Interviewer: Which surface of the target does the binder cover?

Designer: Mostly a set of strands and adjoining loops on the acyl-coenzyme A thioesterase THEM4, from unclassified Candidatus Cloacimonadota. The binder, a 66-residue minibinder, lays its second and third helices across them. The structures are all computed, and every effect on binding is a judgment from the modelled interface, not a measurement.

Interviewer: The target sequence is MEELRFDTCFACGKHNEHGLKLKFSYYEGKAVAEFASPACYEGYPGVIHGGIISTLMDEAMAKAILMSGNSAVTAQLTSHFRKPLRTGIKVLVSGWITEAKSRTIKAAAQIADATGTIIATAEAVFIISGG

The binder starts as SKERRARRVLRLMREAIDSRDYELALRYGPPLIEVMQESRSPEIRKEVQELMAEMFKILDEYEASQ

Co-folded model of the target and the binder:
């Protein structure tokens, strides 16, 4: 029953039927999840919408920040799309903190395919939530 | 050294895959990608690619068993 109050977050919510359902693991300051997009997240036919790719990376950075003991919200997100990513292809999405200050946290993220090639990267500034 | 660290990451990922430890294999993904980005050794780069492919294979098997 407590799990029923759990999380309809678009990125990691178990109970968002339209969501990405990302499950993150953590190792040495990095958050990581695997992901393969269903067709319904395409932008152009067969290619994942850039907004979805940006959401994957934003969530990875947010998870790394959460694991550091901080609650923060994204203030700025810059995404770099190096290669198109087709639906159905498995990737790794990872995020980590690059700089932490009293009121802001900077983070970075990347997406890599099965060959170890970087598909996309991101940088972001998060504002620590004081209330 | 970077070479010693790279070899350690390769070994740890191999061990996680061989033991079917899906969570641990996933955790070693980012360090493995770092090895790929930092290494100029064709041997190490090929091994990274092989380990990445094997990791996704065991993750697919795990998903299929759910």
């Amino acid at each position: 029953m407590e799990e029923l109050r759990f999380d309809t977050c678009f990125a990691c919510g178990k109970h968002n039927e339209h969501g990405l359902k990302l499950k993150f693991s953590y190792y040495e300051g990095k958050a990581v999840a695997e992901f393969a997009s269903p067709a319904c997240y395409e932008g152009y036919p067969g290619v994942i919408h850039g907004g979805i790719i940006s959401t994957l990376m934003d969530e990875a950075m947010a998870k790394a920040i959460l694991m550091s003991g901080n609650s923060a919200v994204t203030a700025q997100l810059t995404s770099h799309f190096r290669k198109p990513l087709r639906t159905g292809i498995k990737v790794l999405v990872s995020g980590w903190i690059t700089e932490a200050k009293s009121r802001t946290i900077k983070a970075a993220a990347q997406i890599a395919d099965a060959t170890g090639t970087i598909i996309a990267t991101a940088e972001a500034v998060f504002i620590i939530s004081g209330g | 050294s970077k070479e010693r660290r790279a070899r350690r990451v390769l070994r740890l990922m191999r061990e996680a895959i061989d033991s079917r430890d899906y969570e641990l294999a996933l955790r070693y993904g980012p360090p493995l990608i770092e090895v790929m980005q930092e290494s100029r050794s064709p041997e190490i780069r090929k091994e990274v690619q092989e380990l990445m492919a094997e990791m996704f294979k065991i993750l697919d098997e795990y998903e299929a068993s759910q």

What happens with binder mutations L26K, M36S and Q37I?

Designer: L26 rests on target V32 and A33, M36 on target G116, and Q37 hydrogen-bonds to the G116 backbone and touches target I118. The mutant is a predicted loss, with no reliable pose. A charge against a nonpolar patch could be costly, but the mutations can't be separated.

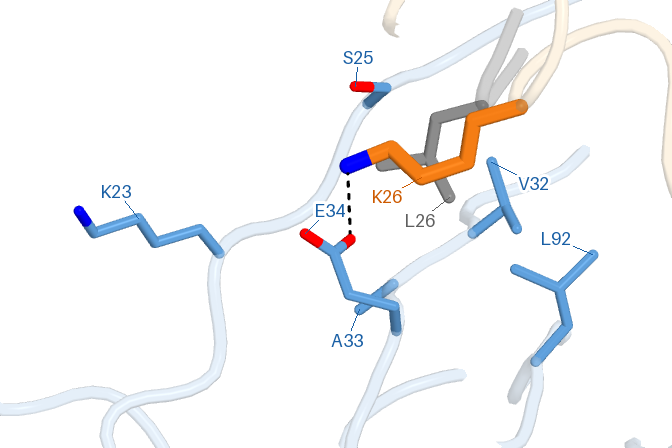
L26K near target V32 and A33, with the old side chain gray, the new one orange and target residues blue. Dashes in these pictures mark polar contacts in a single prediction; the discussion ignores those that don't recur across predictions.

Interviewer: What about M52F, in the third helix?

Designer: M52 lies against target L92 and A114. The predicted effect is negative. The ring keeps both and reaches target G116, but binder Q37 loses its hydrogen bond there, perhaps through crowding.

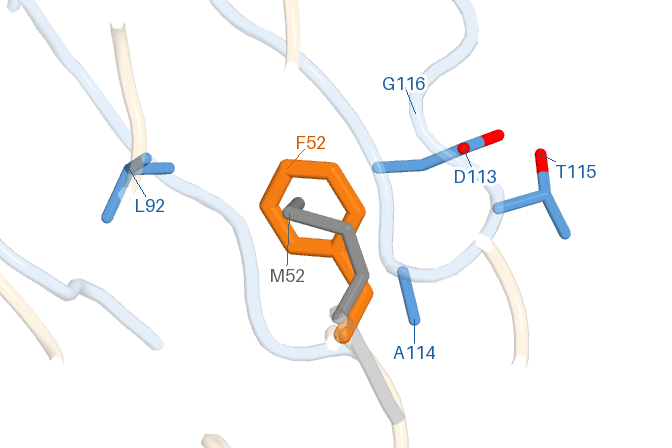
M52F beside target L92, A114 and G116.

Interviewer: And E23Q, Y28F and A53G together?

Designer: E23 hydrogen-bonds to target S25, Y28 leans on target Y27, and A53 grazes target A114. This mutant is expected to reduce affinity. F28 and G53 keep similar contacts, while Q23 loses the hydrogen bond, one possible cause.

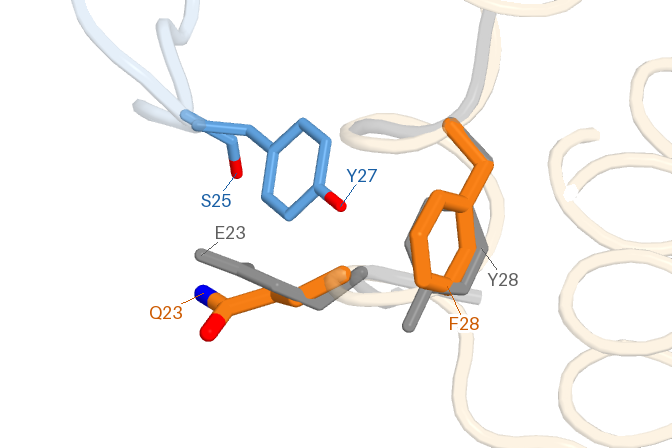
Y28F and E23Q with target S25 and Y27.

Interviewer: How does I33Y fare?

Designer: I33, in the second helix, sits on target L92 and A112. The change is a predicted gain and is carried forward. Tyrosine keeps both, reaches target G116 and hydrogen-bonds to the target D113 backbone, probably anchoring that loop. Binder Y22 and R27 gain hydrogen bonds to target E34 and S25, though binder Q37 loses its own to G116.

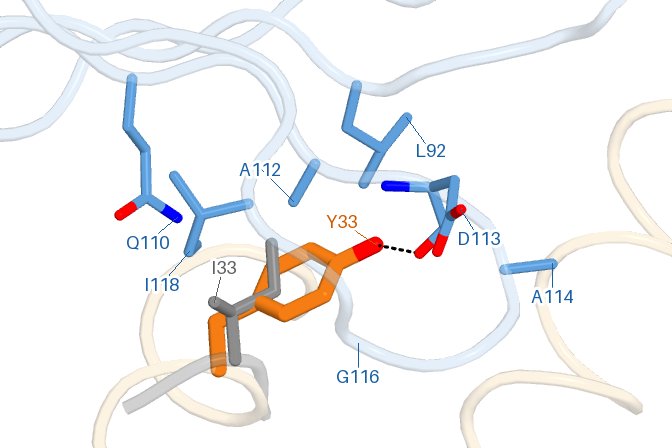
I33Y among target L92, A112, D113 and G116.

Interviewer: What does E23R do?

Designer: It replaces the acid bonded to target S25 with a long, positive side chain. The predicted loss is large, and no dependable pose emerges. Arginine presumably can't take over the acid's role as a hydrogen-bond acceptor.

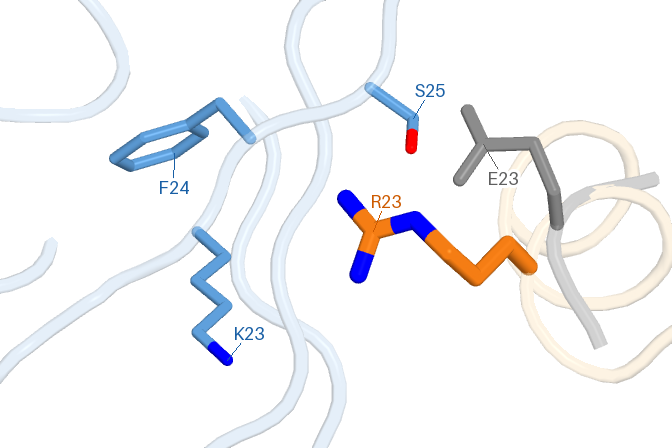
E23R near target K23, F24 and S25.

Interviewer: And binder E34D with K57R?

Designer: Binder E34 lies along target K30 and forms a salt bridge with it; K57 has no lasting contact. The pair is expected to enhance affinity greatly, and both stay. D34 keeps the bridge, while R57 remains off the target. A shorter acid may hold the bridge with less freedom to lose, though neither mutation is isolated.

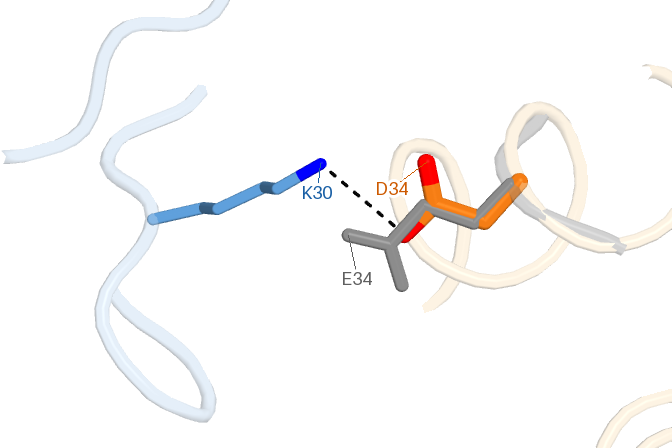
E34D facing target K30.

Interviewer: What about F56W and E63Y?

Designer: F56 covers target K90, V91, L92, D113 and A114. E63 bridges to target K90 but sits near the like charge of target E34. The predicted effect is strongly negative. W56 drops D113, and Y63 gives up the bridge and only brushes E34. Either might contribute.

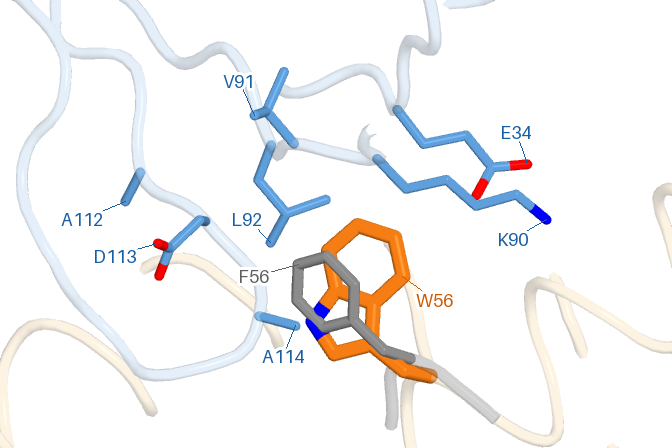
F56W against target K90, V91, L92 and A114.

Interviewer: Suppose Y22E is paired with F56L.

Designer: Y22 rests on target E34 and hydrogen-bonds to it, and F56 covers the patch around target V91. That brings a large predicted loss, without a trustworthy pose. Plausibly the new acid repels E34 and leucine underfills the patch.

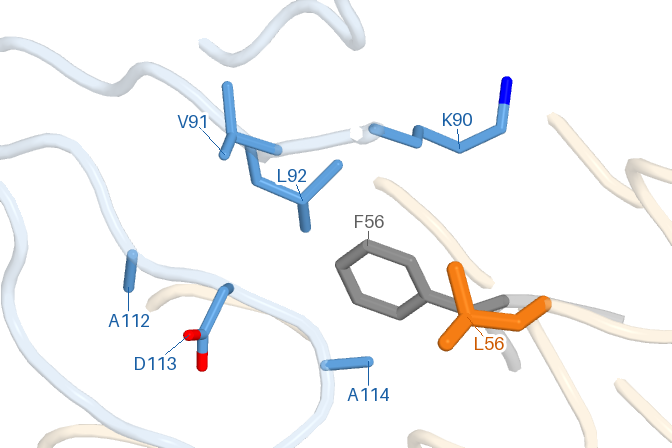
F56L laid onto the earlier design's pose, near target K90, V91 and L92.

Interviewer: How about P31E and Q49K?

Designer: P31 touches target Y27, and Q49 just skims target T115. Affinity is expected to fall. E31 lands near target E28, where repulsion may hurt, and K49 finds no stable partner. Binder R27 and Q37 also lose hydrogen bonds to target S25 and Q110.

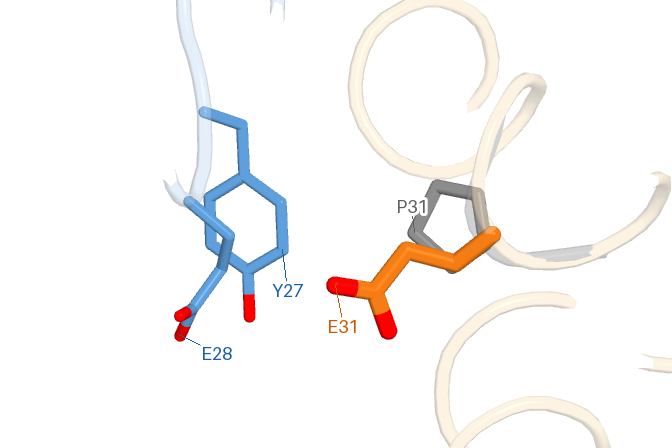
P31E beside target Y27 and E28.

Interviewer: What happens with D34V?

Designer: D34 forms the salt bridge to target K30. Here the predicted loss is large, and the binder can't be placed with confidence. Valine has no charge to offer the lysine, which suggests the bridge matters.

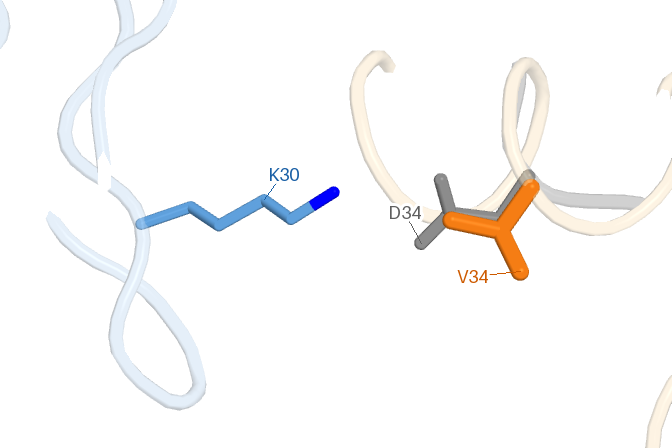
D34V laid onto the earlier design's pose, opposite target K30.

Interviewer: And Y28W, Y33L and L59N?

Designer: Y28 meets target Y27, Y33 spans target L92 to the D113 loop, and L59 touches target E34 and K90. Together they are expected to reduce affinity sharply. W28 keeps Y27 and N59 hydrogen-bonds to E34, but L33 retains only target A112, and binder E23 loses its bond to target S25. The lost tyrosine anchor is one likely factor.

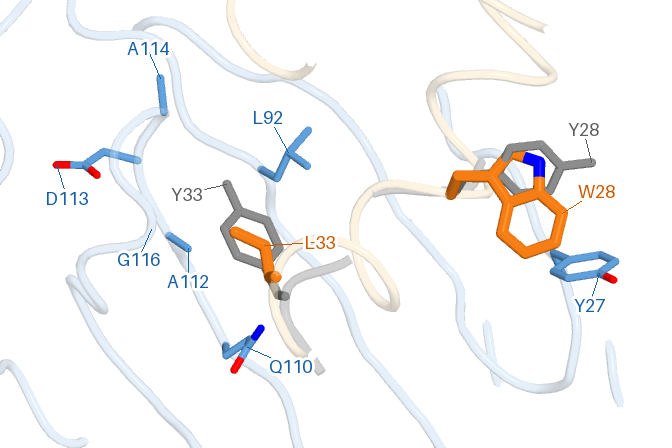
Y33L and Y28W with target Y27, L92, A112 and D113.

Interviewer: What of Y33F with F56V?

Designer: Both original rings contact target L92 and D113, Y33 through a backbone hydrogen bond to the latter. The predicted effect is strongly negative, with no reliable pose. Removing the hydroxyl and shrinking the other ring could each loosen that region.

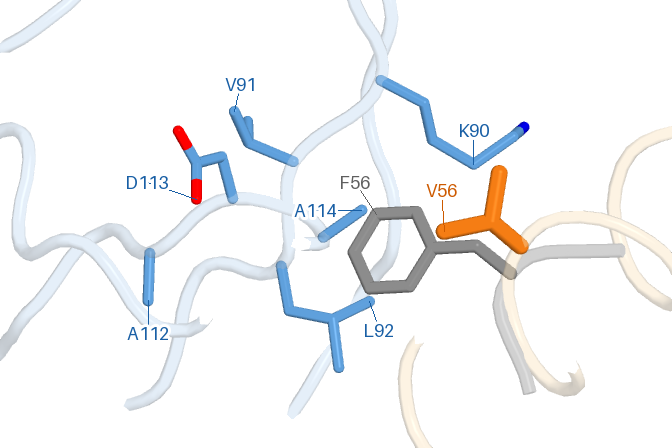
F56V laid onto the earlier design's pose, near target V91, L92 and A114.

Interviewer: And L59F alone?

Designer: L59 lies on target E34 and K90. This is a predicted gain, so it joins the best design so far. F59 keeps both and adds target L92, while binder L26, M55 and F56 come off that leucine. The broader ring probably covers this stretch better.

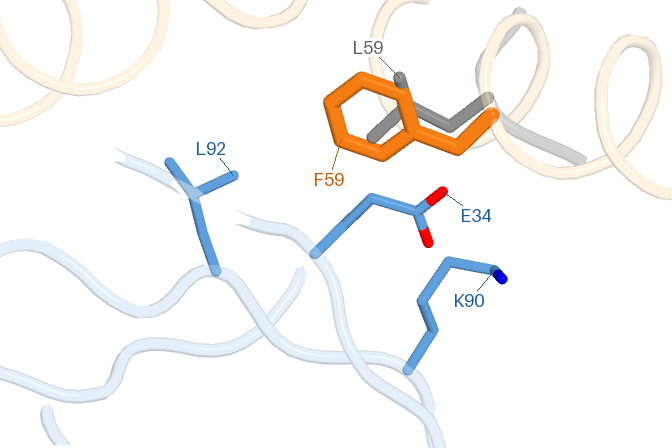
L59F against target E34, K90 and L92.

Interviewer: What does F56W do by itself?

Designer: F56 now touches target K90, V91, D113 and A114. The mutation is expected to reduce affinity. Tryptophan adds target E34 and L92 but drops D113, and binder F59 and R27 lose their hold on target K90 and S25. The extra bulk seems to unsettle the fit.

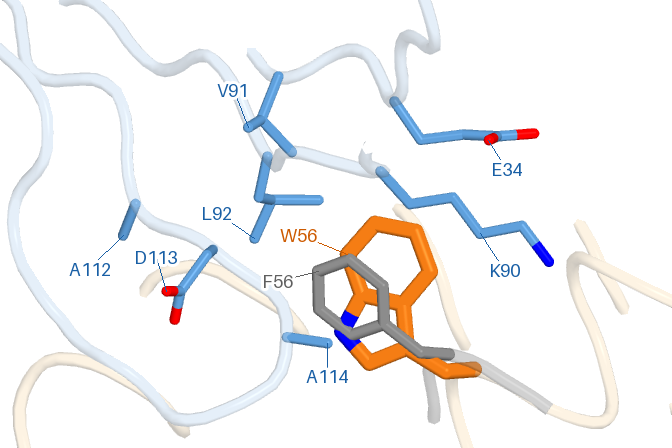
F56W among target E34, K90, V91, L92 and A114.

Interviewer: What about Y28A?

Designer: Y28 leans on target Y27. The predicted effect is about neutral, and the mutation isn't kept. Alanine loses that contact while binder P30 picks up target L92, so the ring appears dispensable.

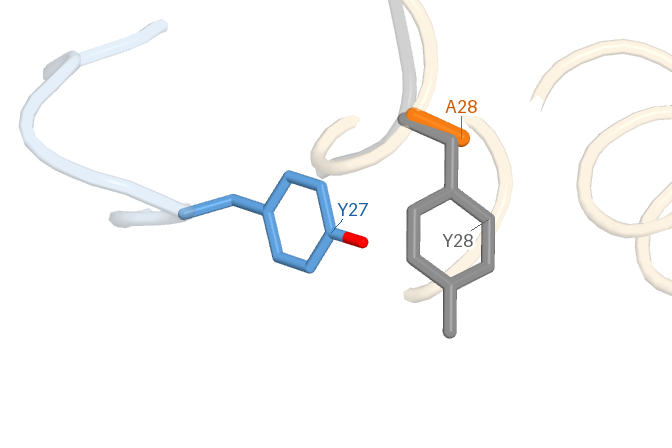
Y28A next to target Y27.

Interviewer: And D34E with A53P?

Designer: D34 pairs with target K30, and A53 grazes target A114. The result is a predicted loss. Glutamate keeps the bridge, proline still grazes A114, and binder R5 gains a bridge to target E28, so contacts don't explain it. A preference for aspartate fits, but proline could also strain the third helix.

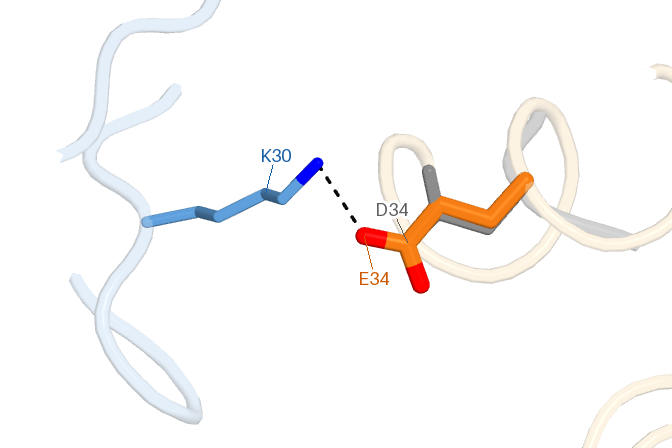
D34E facing target K30.

Interviewer: How do M13Q, P31A and I58V fare?

Designer: Only P31 has a steady contact, with target Y27. The predicted effect is positive, and all three are carried forward. None of the new side chains holds the target, but binder R8 bridges to target E28, and binder P30 and F56 gain target L92. Removing a helix proline may help the binder settle, though the credit can't be assigned.

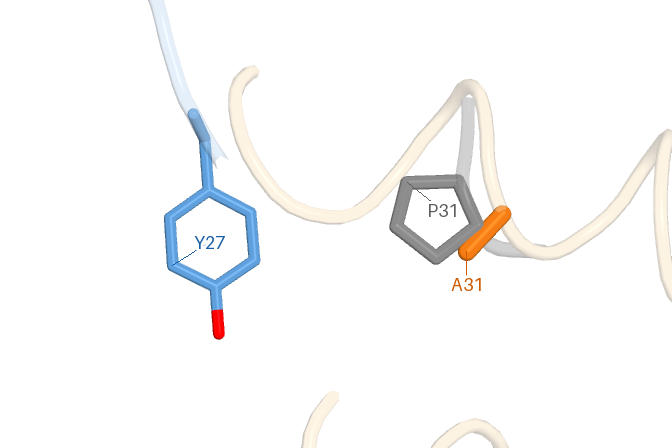
P31A beside target Y27.

Interviewer: What about E23T and F56Y?

Designer: E23 bonds to target S25, and F56 covers target K90 through L92, plus D113 and A114. A large loss is predicted. Y56 gains backbone hydrogen bonds to target L92 and A112, but T23 loses contact and binder R8 loses its bridge. The new bonds apparently don't compensate, though neither mutation is isolated.

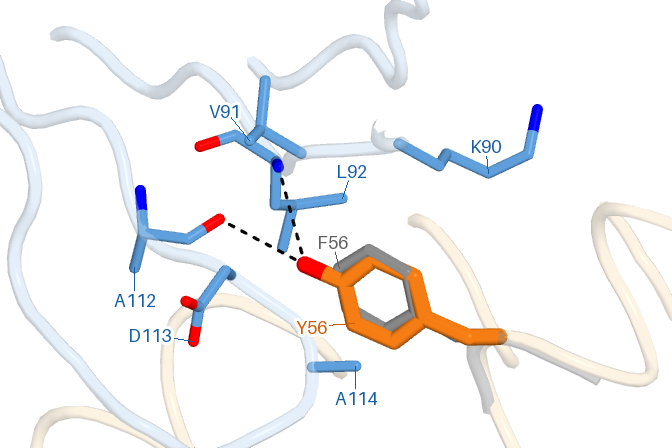
F56Y among target K90, V91, L92, A112 and D113.

Interviewer: Which design comes out best overall?

Designer: The one with M13Q, P31A, I33Y, E34D, K57R, I58V and L59F. It has a confidently modelled interface and a large predicted gain over the start.

Its sequence is SKERRARRVLRLQREAIDSRDYELALRYGPALYDVMQESRSPEIRKEVQELMAEMFRVFDEYEASQ

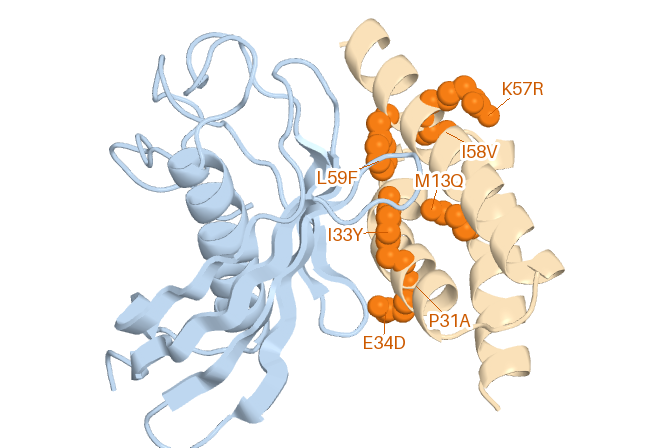
The whole final complex, with the target pale blue, the binder pale orange and side chains that differ from the start as orange spheres.

Interviewer: So what does this target want from a binder?

Designer: The predictions favor aromatic rings around target L92: tyrosine at binder position 33, bonded to the target D113 backbone, and phenylalanine at 56 and 59. They favor an acid at binder 34, probably aspartate, for target K30, and glutamate at 23 for target S25. In the model, binder L26 and P30 cover target V32, binder Y22 bonds to target E34, and binder D60 and E63 pair with target K90. Binder 28 tolerates alanine.

They disfavor arginine at binder 23, valine at 34, phenylalanine at 52 and tryptophan at 56. On evidence from combined mutations only, they also argue against smaller side chains at 33 and 56, and against acids at binder 22 and 31, near the target's own glutamates.